# Editing a nanobody against a LuxR-type helix-turn-helix protein

The surface this nanobody covers, on a bacterial HTH LuxR-type domain-containing protein, is a patch of helices and connecting loops that reaches out to the C-terminal tail. It mixes nonpolar side chains, positive charges and exposed backbone.

Target: MKRVSPIKALTNREREILKLIAEGNSNKKVARKLGISVRTVEHHRLSIMRKLGVSNTASLIKYAIKAGFADLT

Starting nanobody: QVQLVESGGGLVQAGGSLRLSCAASGFTFSIFLTWWYRQAPGKEREWVAAIFSDDGETWYADSVKGRFTISRDNAKNTVYLQMNSLKPEDTAVYYCNVIAIDPDDDLHRYWGQGTQVTVSA

Predicted starting complex, target first:
Amino acid sequence: MKRVSPIKALTNREREILKLIAEGNSNKKVARKLGISVRTVEHHRLSIMRKLGVSNTASLIKYAIKAGFADLT
Amino acid sequence: QVQLVESGGGLVQAGGSLRLSCAASGFTFSIFLTWWYRQAPGKEREWVAAIFSDDGETWYADSVKGRFTISRDNAKNTVYLQMNSLKPEDTAVYYCNVIAIDPDDDLHRYWGQGTQVTVSA
Repeated sequence: MKRVSPIKALTNREREILKLIAEGNSNKKVARKLGISVRTVEHHRLSIMRKLGVSNTASLIKYAIKAGFADLT
Repeated sequence: QVQLVESGGGLVQAGGSLRLSCAASGFTFSIFLTWWYRQAPGKEREWVAAIFSDDGETWYADSVKGRFTISRDNAKNTVYLQMNSLKPEDTAVYYCNVIAIDPDDDLHRYWGQGTQVTVSA
């Protein structure tokens, strides 16, 4: 089996959530846009952080911006 | 009340320079990240530059790298965009956008009203 890069280990849902977070959306706004609970967003954030090796929202956003994942438009 | 006020736009000839300011006031959460965006008539918005408040690290779009410099004066709570070697294609409304992080590690995003930059040939 080939080794998967950290970003490719994310599910499609996790990538979608990461993009919304990197664009500066609060948990509440992410939940509203995706039609899921805030608690579910928080669970996904923790999963994303573990998979990417980051420990807080600041590091998560920096990672996403440097990886070209954020889009302000 | 939270406010972002952009200033410093204007009319300048190609090859000229302008310095934009984004003054922030009324924030109760830690400002983490400041962006500059621009939007030209009939075009999609594009980000231009970013600065992280924690370590001062910067990011630039390829179209402005080497010509634009983003900086921050923490004492004045103001972010600057120094724009050198301006080209007609830099003509746009320039906006600042601030991301703050609250004590619960959640995001708050704020937008300014924009300042017009016009670069004549």

Numbering runs sequentially along each chain and follows no antibody scheme. All structures and effects here come from computation, and none has been confirmed by experiment. Every edit is in the nanobody, and each variant is built on and compared with the reference, meaning the best design so far.

## L33N

With L33N in CDR1, predicted affinity is much lower. L33 only grazes target I61 and I65, and the asparagine variant cannot be placed reliably on the target. So little contact hardly explains so large a loss, though leucine may support the loop's shape or suit these nonpolar neighbors better than an amide does.

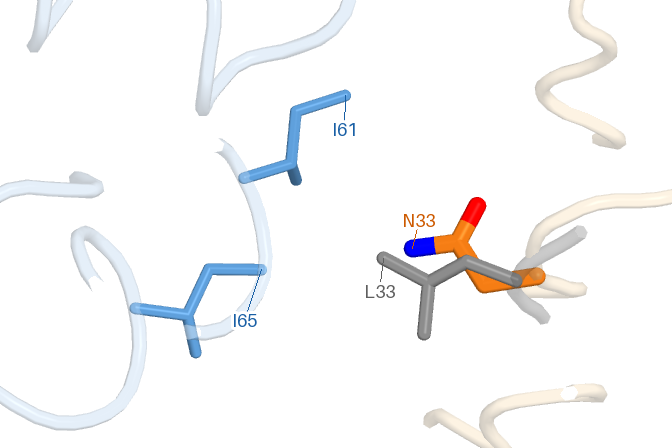
L33N beside target I61 and I65, with the old side chain in gray, the new one in orange and target residues in blue. These views use one predicted model apiece and draw its polar contacts as dashes; the text counts only contacts that most of the models share.

## D105H

Computed binding goes down with D105H in CDR3. D105 forms a salt bridge with target R45, packs against target T57 and hydrogen-bonds with both. The histidine variant has no dependable binding mode, plausibly because a mostly neutral ring cannot replace a small carboxylate next to arginine.

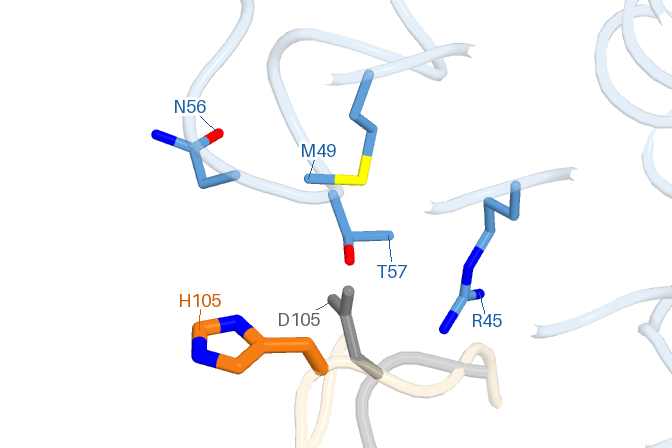
D105H with target R45, M49, N56 and T57.

## D55L, D106F and L107Y

The combination of D55L, D106F and L107Y is computed to be unfavorable. In the reference, D55 in CDR2 pairs with target K62. In CDR3, D106 lies against target S26 and N27, and L107 against target I21, G24, N25, T57 and I61. The variant loses two negative charges and adds two aromatic rings, but its placement is uncertain and no single edit can be blamed.

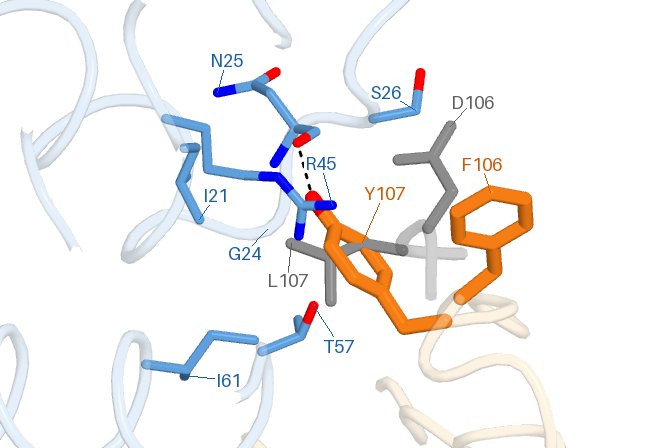
L107Y and D106F with target I21, G24, N25, S26, R45, T57 and I61.

## L107Y

L107Y alone makes predicted binding weaker. Leucine nestles between the target's G24 loop and its I21, T57 and I61 side chains, whereas the tyrosine variant finds no convincing fit. The ring is probably too bulky here, and this edit could be enough to account for the previous result.

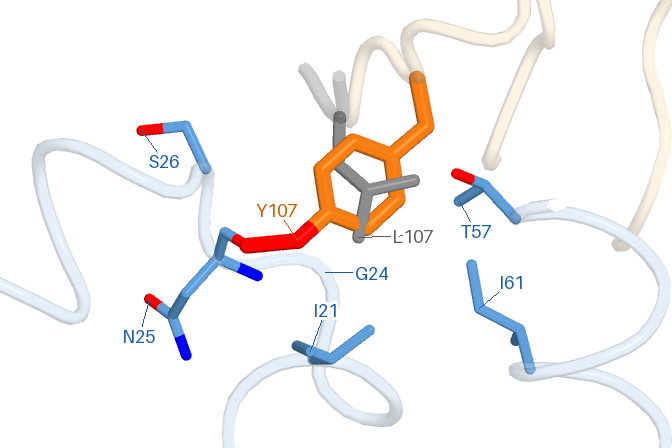
L107Y among target I21, G24, N25, S26, T57 and I61.

## W35L, F52E and R109K

The modelled interface deteriorates with W35L, F52E and R109K together. W35 in CDR1 covers target I65 and L72, F52 in CDR2 rests on target K62 and I65, and R109 in CDR3 hydrogen-bonds to the backbone of target E23. No trustworthy complex emerges. Removing two aromatic rings around target I65 is a plausible cause, although the edits are not separated.

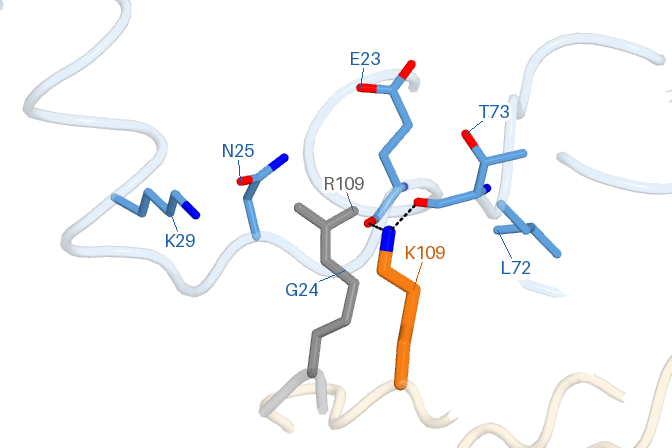
R109K with target E23, G24, N25, K29, L72 and T73.

## I101W

For I101W in CDR3, predicted affinity is lower. Isoleucine sits against target A58, and with tryptophan the nanobody's position becomes unclear. Both side chains are hydrophobic, so the larger size or different shape of the indole is the likelier problem.

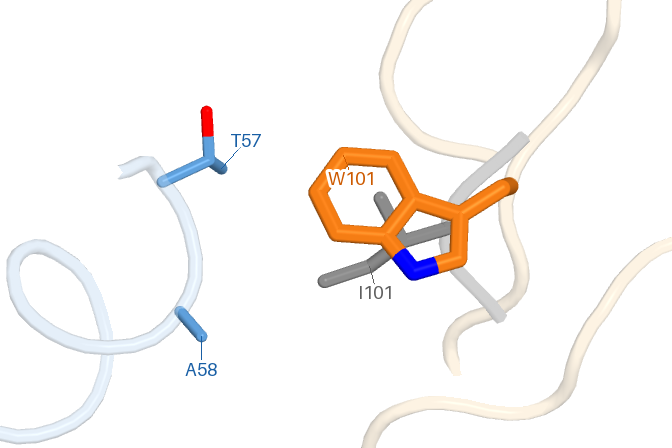
I101W next to target T57 and A58.

## W35F, D55E and L107H

Combining W35F, D55E and L107H sends computed binding down. The edits shrink the ring over target I65 and L72, lengthen the acid facing target K62, and put a polar ring in leucine's niche by target I21 and I61. Histidine may fit that niche poorly, but with simultaneous edits and no reliable geometry, this is conjecture.

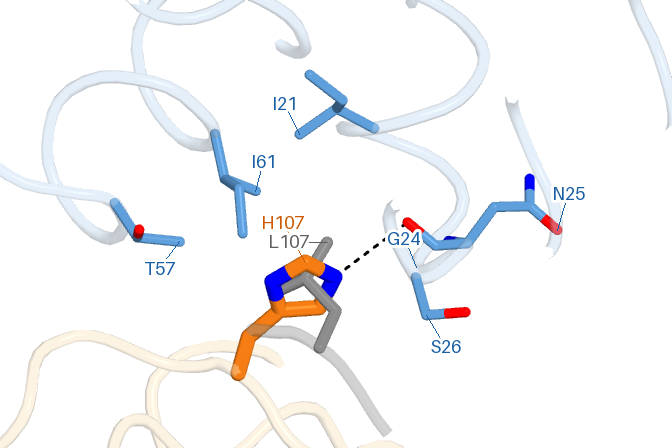
L107H among target I21, G24, N25, S26, T57 and I61.

## F52Y, D55V and D106N

Predicted binding is weaker with F52Y, D55V and D106N. The ring on target K62 and I65 gains a hydroxyl, the acid paired with target K62 becomes nonpolar, and the aspartate bonded to the target's N27 backbone becomes neutral. The resulting complex is too uncertain to show which change matters.

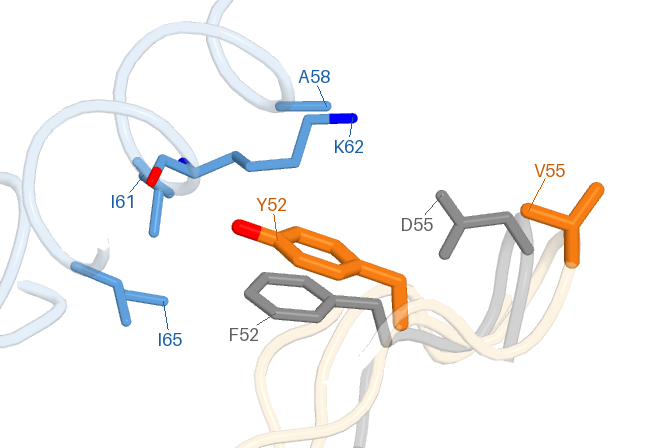
F52Y and D55V with target A58, I61, K62 and I65.

## D105I

D105I is computed to be unfavorable. Isoleucine can neither form aspartate's salt bridge to target R45 nor make its side-chain hydrogen bonds around target T57, and no credible arrangement is found. Together with the histidine result, this suggests that the site depends on the carboxylate.

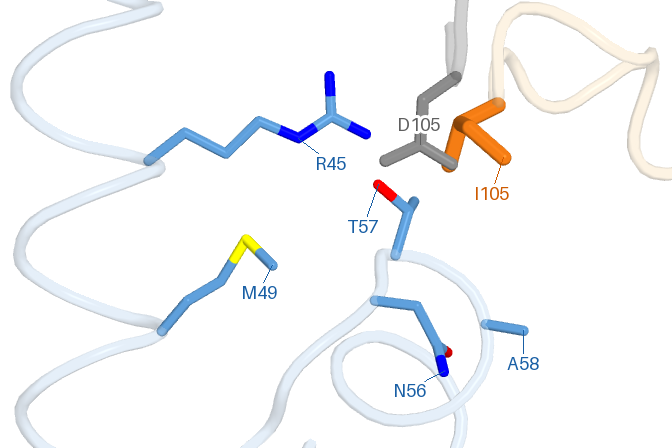
D105I with target R45, M49, N56, T57 and A58.

## D55S, L107P and R109K

With D55S, L107P and R109K, the modelled interface improves greatly. S55 gives up the salt bridge and only brushes target K62. P107 drops leucine's contacts with target I21 and I61, keeps G24, N25 and T57, and adds packing and a backbone-to-backbone hydrogen bond with target S26. K109 trades the bond to target E23 for packing and a main-chain hydrogen bond with target G24.

Elsewhere, nanobody W35 gains a hydrogen bond to the target's L72 backbone, framework Y37 reaches target T73, and I101 meets target T57. Proline may hold CDR3 in a shape that pairs with the target loop, but no edit can be credited individually. All three carry forward in the new reference.

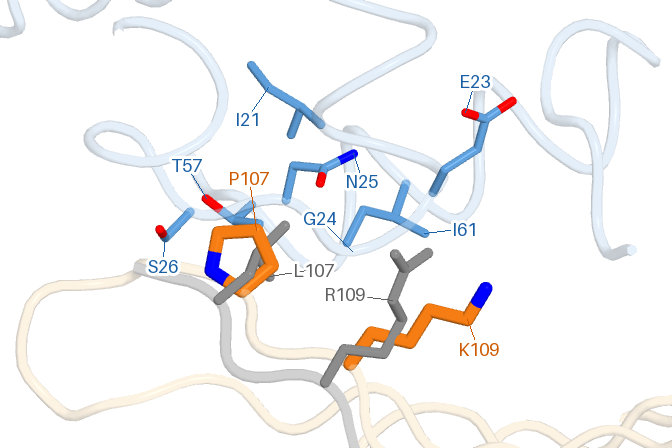
L107P and R109K with target I21, E23, G24, N25, S26, T57 and I61.

## F32L

Predicted affinity is lower after F32L in CDR1. Leucine touches the same target residues as phenylalanine: A58, I61 and K62. Farther away, nanobody W35 gains packing on target I65 but loses its bond to target L72, while framework Y37 and R45 lose target T73. The smaller side chain may seat the nanobody differently, loosening its hold on the tail.

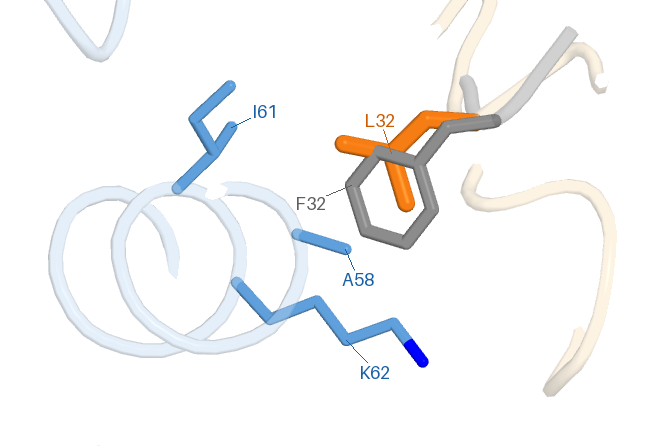
F32L against target A58, I61 and K62.

## D106S

D106S leaves computed binding essentially unchanged. Serine retains the hydrogen bond to the target's N27 backbone but loses aspartate's packing on target S26 and N27. Neither that packing nor the negative charge seems essential, and the reference keeps D106.

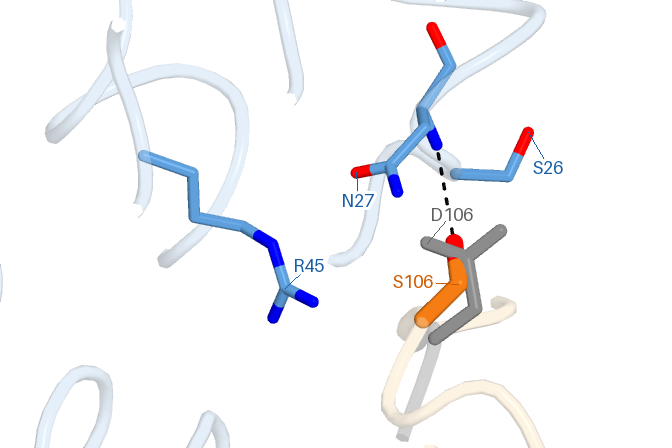
D106S near target S26, N27 and R45.

## F52D

F52D makes predicted binding far weaker. Aspartate gains a salt bridge with target K62 but gives up the ring's packing on target K62 and I65. Nanobody W35 also loses its bond to target L72, W47 its packing there, and Y37 its contact with target T73, although K109 gains a bond to the target's E23 backbone. Covering target I65 and the lysine's hydrocarbon stem apparently matters more than another charge pair.

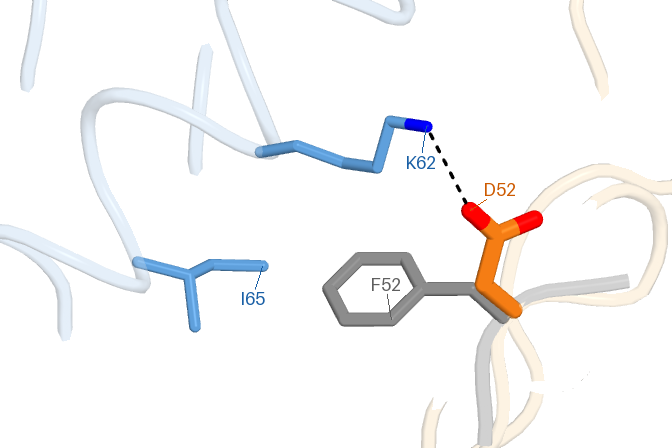
F52D beside target K62 and I65.

## F52Y

The modelled interface improves with F52Y alone. Tyrosine preserves the packing on target K62 and I65, while nanobody E57 loses its salt bridge to target K66 and W59 its packing on that lysine. These contacts do not explain the gain, though the hydroxyl may suit a partly exposed site. F52Y joins the reference. Its earlier unfavorable combination had two other edits and a different background, so that result said little about tyrosine itself.

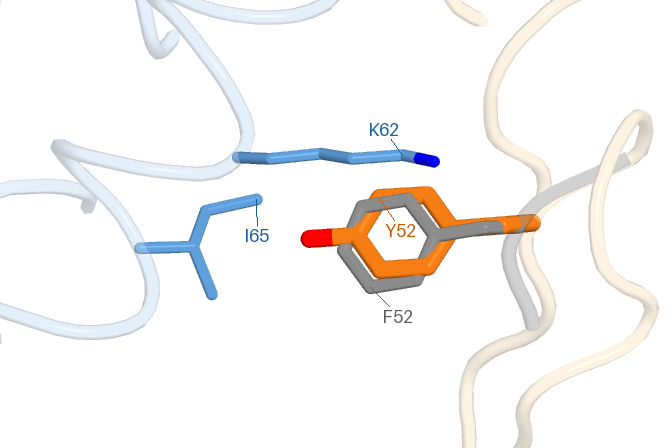
F52Y beside target K62 and I65.

## D106Q

Computed binding goes up with D106Q. In the current reference, D106 packs against target S26 and N27, bonds to the N27 backbone and also forms a salt bridge with target R45. Glutamine keeps only the contacts with N27, so the reason for the gain is not evident. As with serine, the charge looks dispensable. D106Q is carried forward.

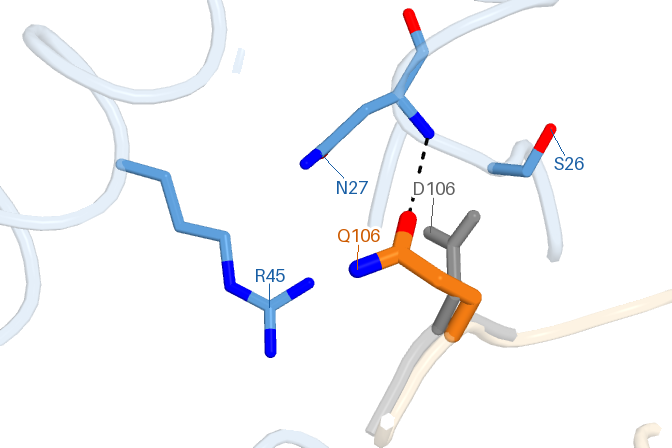
D106Q near target S26, N27 and R45.

## P107K

P107K is computed to be strongly unfavorable. Proline lies against target G24, N25, S26 and T57 and makes a backbone hydrogen bond with S26, while the lysine variant yields no well-defined complex. A long, charged side chain probably suits this compact site poorly, and the loop also loses proline's rigidity.

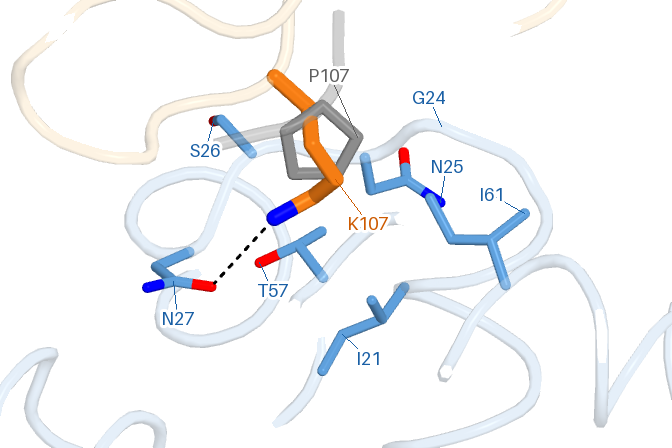
P107K with target I21, G24, N25, S26, N27, T57 and I61.

## What the predictions favor on this target

The best design carries F52Y, D55S, D106Q, L107P and R109K, and its predicted binding is much stronger than that of the starting nanobody.

Final nanobody: QVQLVESGGGLVQAGGSLRLSCAASGFTFSIFLTWWYRQAPGKEREWVAAIYSDSGETWYADSVKGRFTISRDNAKNTVYLQMNSLKPEDTAVYYCNVIAIDPDDQPHKYWGQGTQVTVSA

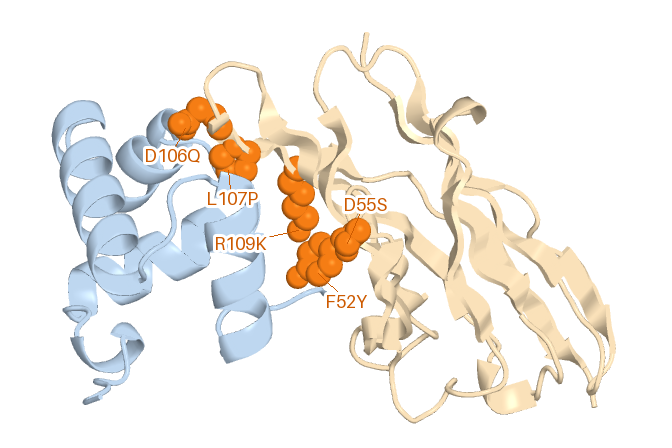
The final complex, with the target in pale blue, the nanobody in pale orange and side chains that differ from the start as orange spheres.

On the target helix bearing A58, I61, K62 and I65, the predictions favor aromatic cover: phenylalanine at nanobody position 32 and tyrosine at 52, with L33 and I101 retained nearby. Nanobody W59 also covers target I65, and W35, Y37, R45 and W47 hold the target's tail at L72 and T73, although none of these was edited alone.

In CDR3, they favor aspartate at 105, facing target R45 and T57, and a compact nonpolar residue at 107. The best design pairs P107 and K109 with the backbone of target S26 and G24. Position 106 accepts different polar residues that bond to the target's N27 backbone, with glutamine preferred.

Charge pays off selectively in these models. Nanobody D54 still pairs with target K62, but the best design does without acids at 55 and 106. The predictions argue against trading the ring at 52 for an acid, replacing D105, shrinking F32, putting asparagine at 33 or tryptophan at 101, and placing a bulky or charged side chain at 107.